Scientist: This site on a bacterial aldehyde-activating protein offers a strand edge, nonpolar side chains and little charge. How does a binder grip such a surface while satisfying the backbone groups it takes out of water?

The target sequence is: MTVLCHCLDCQRRSGSPFGVMAYFPAGSVVITGPATEYRRETDSGAYYVHGFCPACGSTVFSRPGKYPEMIGIAVGALADPAFPMPARSVYEQSRHSWVMLPEAMPRHPRGRDS

The starting minibinder, of 79 residues, is: GKHRITEEELREVMRREREELAQYPGVGVMINPLKFFREYGISAEELARRLRGVSPDSPEFAERAAEVIREAYREAQRQ

In silico complex, binder last:
Amino acid sequence: MTVLCHCLDCQRRSGSPFGVMAYFPAGSVVITGPATEYRRETDSGAYYVHGFCPACGSTVFSRPGKYPEMIGIAVGALADPAFPMPARSVYEQSRHSWVMLPEAMPRHPRGRDS
Amino acid sequence: GKHRITEEELREVMRREREELAQYPGVGVMINPLKFFREYGISAEELARRLRGVSPDSPEFAERAAEVIREAYREAQRQ
């Protein structure tokens, strides 16, 4: 599941108008080299561990503590312009007004259930 | 007939690709198609069928594997 997120944390993390993370089963992803990790607490008391490359500064992955069987890979780190478009757009309440998305993409004011 | 990749051939390709990725400075990322398909209940035999016609030693193999993963990912998102 690939999610396009407009929340301010995703904007700050990506340095862009939104963040895009492609989630995979954790066992299916091979990560090589020593990532620099940063842990961030969530409102639910869970956490995310973000990983980025110390050699180039690129954001690579995000591991949600609530879903340890999953890992998010920053779509830019896949380096694949043919990768499928996001399945949904979340936290639309923080979307920059000039960001236009395909009409077919489901949109949510907050999380996927909103 | 046409080459049909075995599960052992897939494992050897993944081993080589992981070794190549590890030679790069910094952090590298790749997807293991055997483990990816297993999580969705898709057998190694079905993966081999989707990779049919492309030798694991050919230059086209990596792109074909990427195409197979992208399509499966797209299908999973529709569920």

Colleague: Its strand pairs with the target's, and helices 1, 2 and 4 rest alongside. None of these binders has been made or assayed, so structures and outcomes alike are predictions. Each step alters the template, the best design so far.

Scientist: Step 1 is K35G/E39D/Y73L. In helix 2, Lys35 touches target Gly27 and Ser28, and Glu39 target Pro25. In helix 4, Tyr73 hydrogen-bonds to target Met1, Thr2 and Tyr23 and lies against Phe24 and Phe83. True or false: binding weakens?

Colleague: True, it is predicted to weaken. Asp39 gains a hydrogen bond to target Ser28, but Gly35 makes little contact. Leu73 meets target Phe83 and Pro84 without tyrosine's hydrogen bonds, one possible cost.

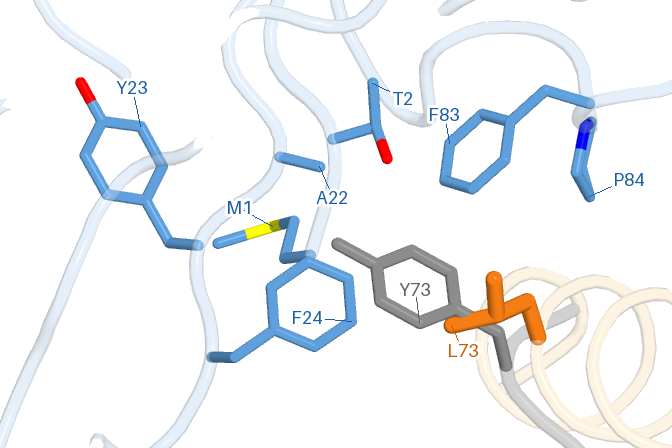
Y73L near target Met1, Thr2 and Phe83, with the old side chain gray, the new orange and target residues blue. The close-ups each come from a single predicted structure, whose polar contacts are dashed; some don't hold up in repeat predictions, and the text doesn't count them.

Scientist: Gln77 in helix 4 touches target Met1 and Ala87 and hydrogen-bonds to the backbone of Thr2 and Met85. Does Q77Y gain or lose affinity?

Colleague: It is expected to lose a great deal, and no reliable complex emerges. A bulky ring probably cannot replace the amide's bonds.

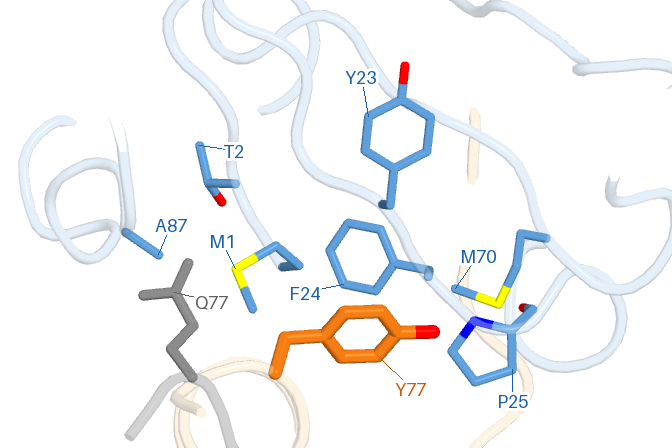
Q77Y, overlaid on the template's pose, near target Met1, Thr2 and Ala87.

Scientist: R18Y/G28M/Y73L changes Tyr73, Arg18 in helix 1, which touches target Val30, and Gly28 in the strand, which pairs with target Thr32. Which way does binding move?

Colleague: Sharply downward in the prediction, leaving the binder's placement uncertain. Methionine might crowd the paired strands, but its effect is not isolated.

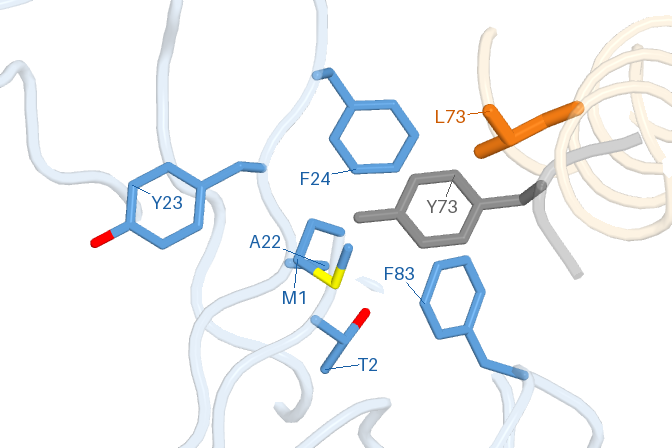
Y73L, overlaid on the template's pose, near target Tyr23, Phe24 and Phe83.

Scientist: Rank N32P/E39R/R74F against the template. Asn32, just past the strand, bonds backbone to backbone with target Ser28. Glu39 touches target Pro25, and Arg74 in helix 4 target Pro84.

Colleague: The template is predicted to be far stronger, and the variant has no convincing fit. Proline lacks a backbone NH and could disturb the pairing.

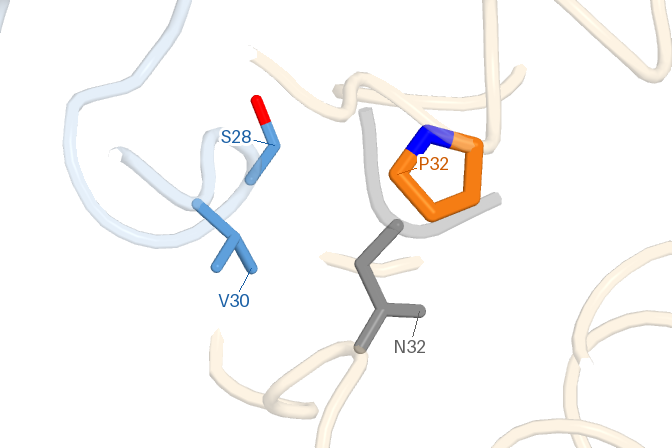
N32P beside target Ser28 and Val30.

Scientist: R18W/V27N/Y73E revisits Arg18 and Tyr73 and changes loop residue Val27, nestled among target Ala35, Cys53 and Val60. True or false: it binds more weakly?

Colleague: True, the computed loss is large, with no dependable arrangement. Polar groups at 27 and 73 may be costly to bury against nonpolar neighbors.

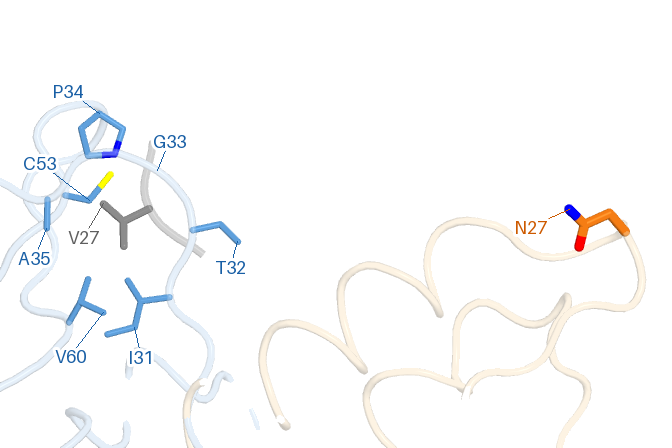
V27N, overlaid on the template's pose, near target Ala35, Cys53 and Val60.

Scientist: Does R74F alone, at the contact with target Pro84, gain or lose affinity?

Colleague: It loses predicted affinity. Phe74 still meets that proline, while the backbone of target Thr2 loses its bond from binder Tyr73 and its side chain gains one from binder Gln77. These shifts offer no clear explanation.

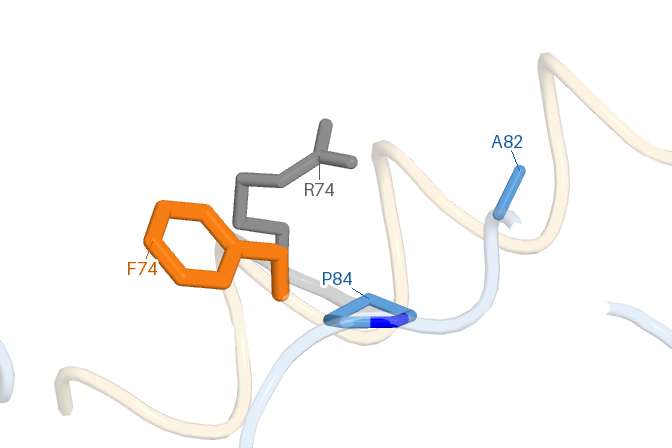
R74F beside target Ala82 and Pro84.

Scientist: V27L/E39Q/R70Q alters Val27 in its pocket, Glu39 by target Pro25, and Arg70 in helix 4, which forms a salt bridge with target Asp80 and lies along Ala82, Phe83 and Pro84. Where does binding go?

Colleague: Modelled binding falls steeply, and no trustworthy pose remains. Glutamine cannot form a salt bridge, and leucine may fit the pocket poorly.

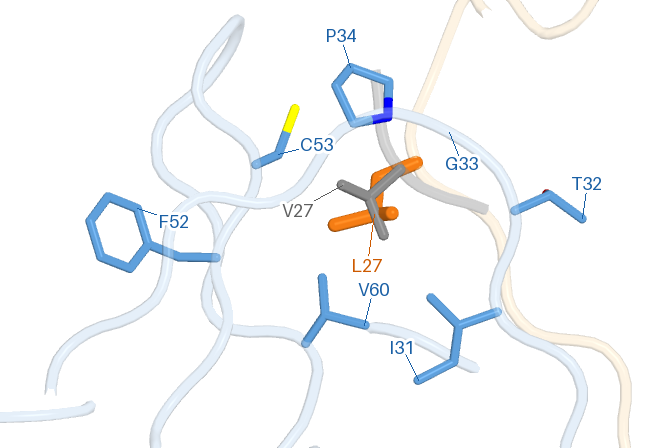
V27L near target Cys53 and Val60.

Scientist: How does N32D, at the backbone bond to target Ser28, rank against the template?

Colleague: The variant is predicted to be stronger and becomes the template. It keeps the same bond, so contacts do not explain the gain. Aspartate might stabilize the turn into helix 2.

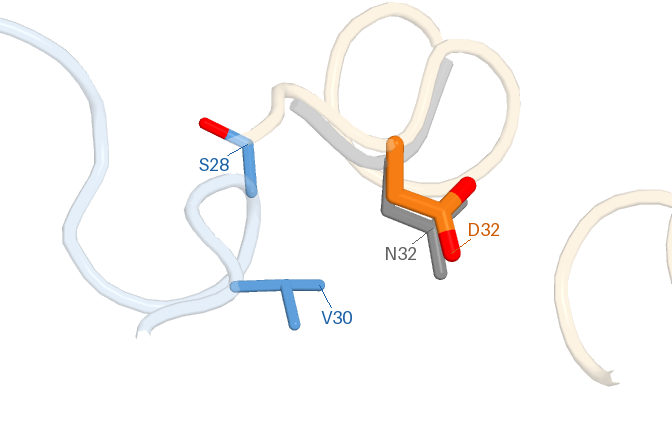
N32D beside target Ser28 and Val30.

Scientist: D32S/R70Q/R74Y changes the partners of target Ser28, Asp80 and Pro84. True or false: binding weakens?

Colleague: True, and greatly in the prediction, which cannot place the binder reliably. Removing the favorable aspartate and the salt bridge could both contribute.

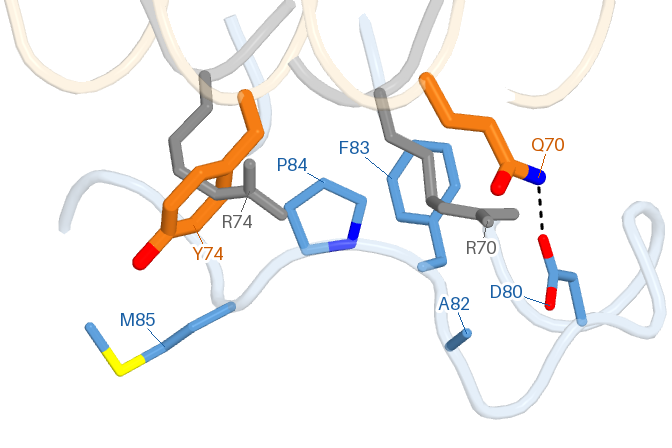
R70Q/R74Y near target Asp80, Phe83 and Pro84.

Scientist: Assess I31L/F36Q/Q77P. Ile31 in the strand touches target Phe24 and Val29, Phe36 in helix 2 touches target Phe24 and Ser28, and Gln77 bonds to target backbone.

Colleague: A large loss of affinity is expected. Leu31 keeps only target Phe24, Gln36 grazes target Ser28, and Pro77 has no lasting contact. Binder Arg78 also approaches target Arg88. Thinner packing, lost bonds and repulsion may all matter.

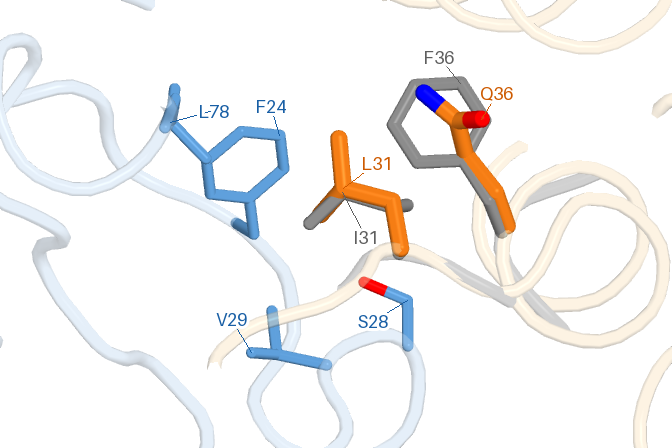
I31L/F36Q near target Phe24, Ser28 and Val29.

Scientist: K35Y/R70Q/Q77L replaces Lys35 beside target Gly27, the bridging Arg70 and the backbone-binding Gln77. Which direction does binding take?

Colleague: Far downward, by prediction, without a credible complex. Helix 4 gives up two polar attachments, a plausible cause.

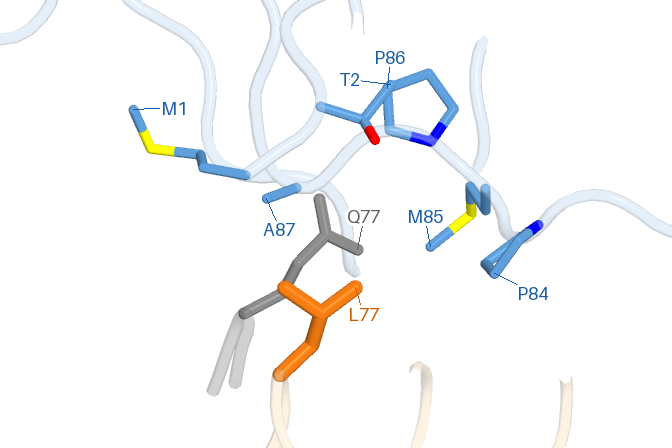
Q77L near target Met1, Thr2 and Met85.

Scientist: Rank Q77L alone, replacing the amide between target Thr2 and Met85.

Colleague: The template's computed binding is much stronger, and the variant's position is unresolved. Since tyrosine also fails here, nonpolar bulk seems a poor exchange for the amide's hydrogen bonds.

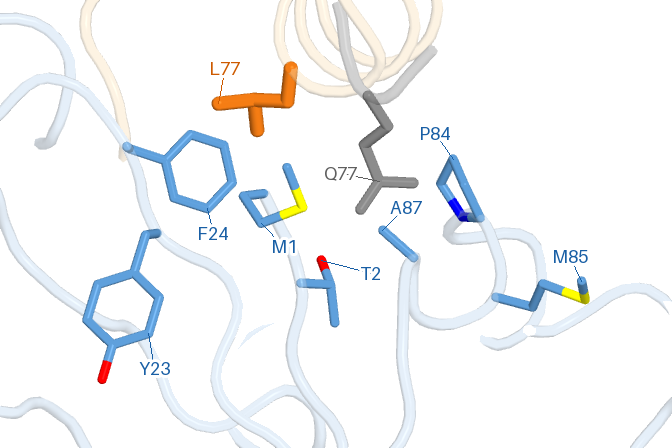
Q77L, overlaid on the template's pose, near target Thr2 and Met85.

Scientist: R18L/I31Q/D32Y changes residues touching target Val30, Phe24 and Ser28, respectively. True or false: this is a weaker binder?

Colleague: True, it is predicted to be much weaker, with no settled docking. Glutamine puts a polar group in a nonpolar contact, though any of the three could be responsible.

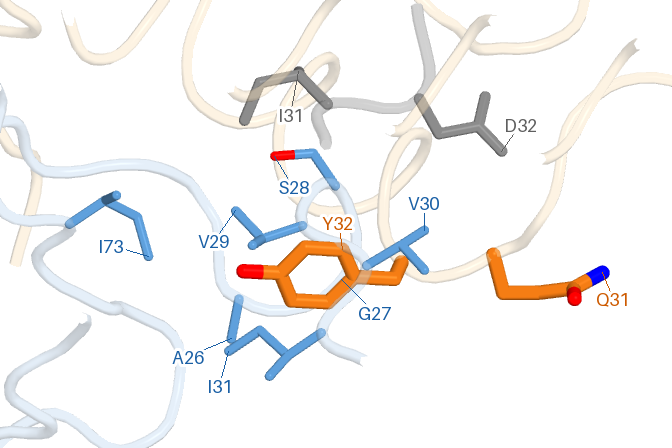
I31Q/D32Y, overlaid on the template's pose, near target Ser28, Val29 and Val30.

Scientist: Y73N removes the ring that lies against target Phe24 and Phe83 and bonds to Met1, Thr2 and Tyr23. Gain or loss?

Colleague: A large predicted loss, with no reliable binding geometry. Asparagine can form hydrogen bonds but is probably too short to reach these partners.

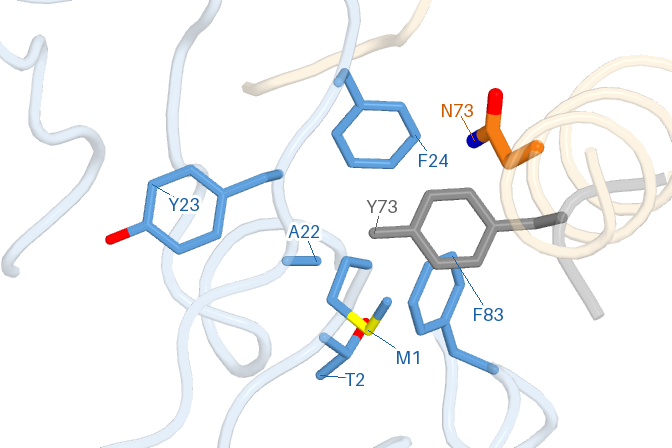
Y73N, overlaid on the template's pose, near target Thr2, Tyr23 and Phe83.

Scientist: In E39A/Y40E/E67R, Glu39 and Tyr40 of helix 2 both touch target Pro25, while Glu67 in helix 4 has no stable contact. Which way does binding shift?

Colleague: Upward in the prediction, making this the template. Ala39 still touches target Pro25, Glu40 only brushes it, and binder Phe36 now reaches it. Arg67 remains unengaged. Helix 2 may sit better, but no single substitution earns the credit.

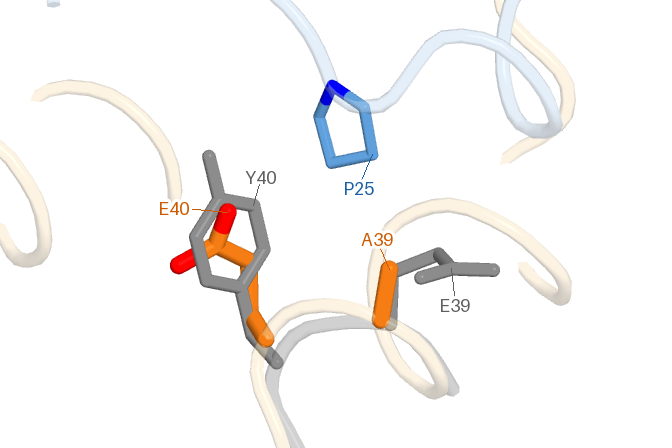
E39A/Y40E beside target Pro25.

Scientist: Rank E17R/Y24K/F36Y. Binder Glu17 in helix 1 and Tyr24 in the following loop lack steady contacts, while Phe36 touches target Phe24, Pro25 and Ser28.

Colleague: The variant is modelled as stronger and becomes the template. Tyr36 keeps all three contacts, Arg17 and Lys24 add none, and binder Val29 gains target Val60 and Ala77. Keeping a ring probably preserves the packing, though the source of the gain is unclear.

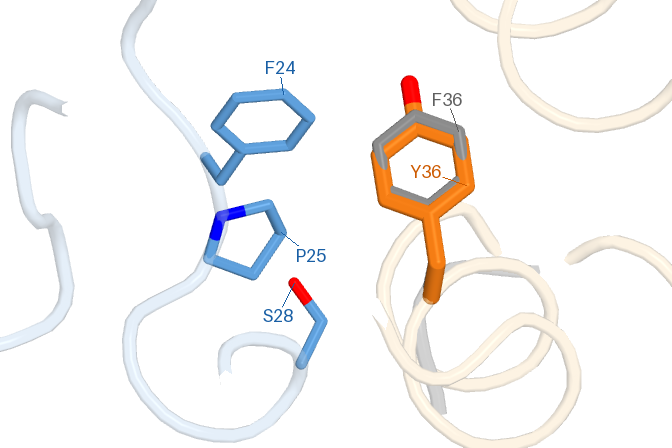
F36Y near target Phe24, Pro25 and Ser28.

Scientist: R18Y/L21K/G26Y changes helix 1 contacts with target Val30 and Thr32, plus a loop glycine skimming target Pro34 and Cys53. True or false: binding weakens?

Colleague: True, by a wide computed margin. Tyr18 and Lys21 merely graze target Leu78 and Ala79, Tyr26 meets target Cys56, and binder Ala22 leaves target Thr32. Helix 1 seems displaced.

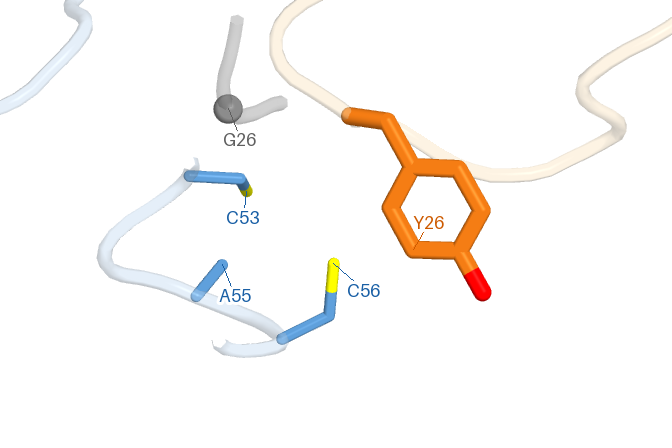
G26Y near target Cys53, Ala55 and Cys56.

Scientist: Assess A22R/V27G/D32E. Ala22 in helix 1 touches target Thr32, Val27 fills its pocket, and Asp32 pairs with target Ser28.

Colleague: Expect a heavy loss of affinity. Glu32 keeps the pairing and adds target Val30, but Arg22 and Gly27 make scant contact, and binder Val29 loses target Val60 and Ala77. Emptying the pocket plausibly contributes.

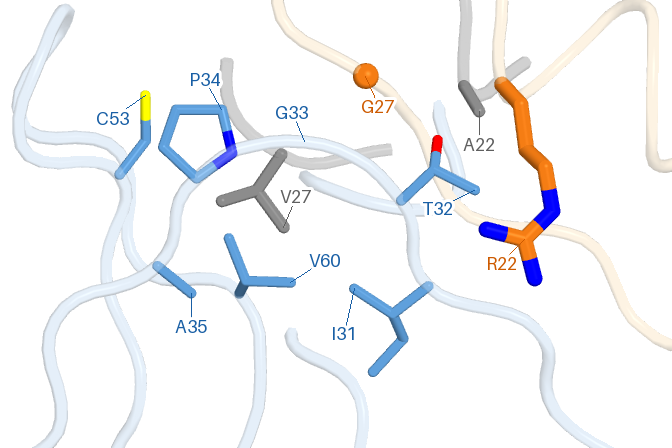
A22R/V27G near target Thr32, Ala35, Cys53 and Val60.

Scientist: On this template, Tyr73 still bonds to target Met1, Thr2 and Tyr23. Which way does Y73N move binding now?

Colleague: Downward in the prediction, though less steeply than before. Asn73 only skims target Met1, Thr2 and nearby rings, and binder Gln77 loses its bond to target Met85 while gaining one to Thr2. The improved template may cushion the loss.

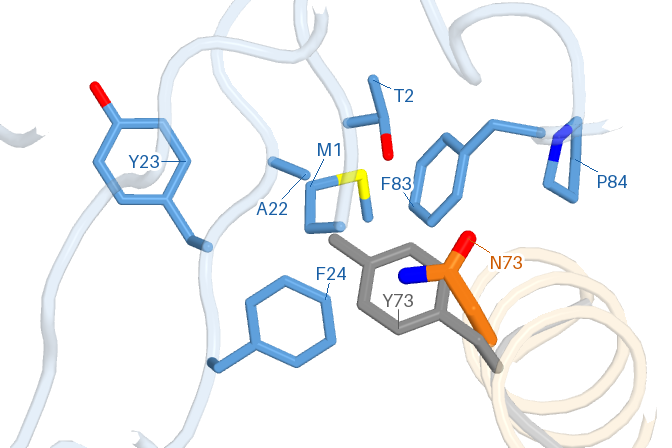
Y73N near target Met1, Thr2, Phe24 and Phe83.

Scientist: Which design comes out best?

Colleague: The one carrying E17R/Y24K/N32D/F36Y/E39A/Y40E/E67R. It is predicted to bind far better than the start, with a confidently modelled interface.

Its sequence is: GKHRITEEELREVMRRRREELAQKPGVGVMIDPLKYFRAEGISAEELARRLRGVSPDSPEFAERAARVIREAYREAQRQ

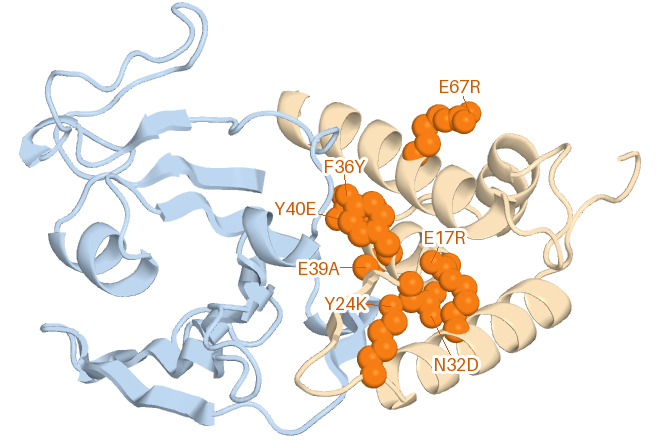
The final complex, with the target pale blue, the binder pale orange and side chains that differ from the start as orange spheres.

Scientist: What does this target want from a binder?

Colleague: The predictions favor backbone pairing with target Ser28, Val30 and Thr32, supported by nonpolar binder residues Val27, Val29 and Ile31 and an aromatic ring at 36. On helix 4 they favor Tyr73 and Gln77, whose polar tips reach target backbone, with Arg70 facing target Asp80 and Arg74 over target Pro84. Single substitutions support Asp32, Tyr73, Arg74 and Gln77, while the other preferences rest on contacts and combined changes.

They disfavor shortening Tyr73, trading Gln77 for a hydrophobic side chain and, less certainly, removing the salt bridge or putting polar groups into the nonpolar contacts. The predicted gains come from changes around the rim that leave the central packing and hydrogen bonds intact.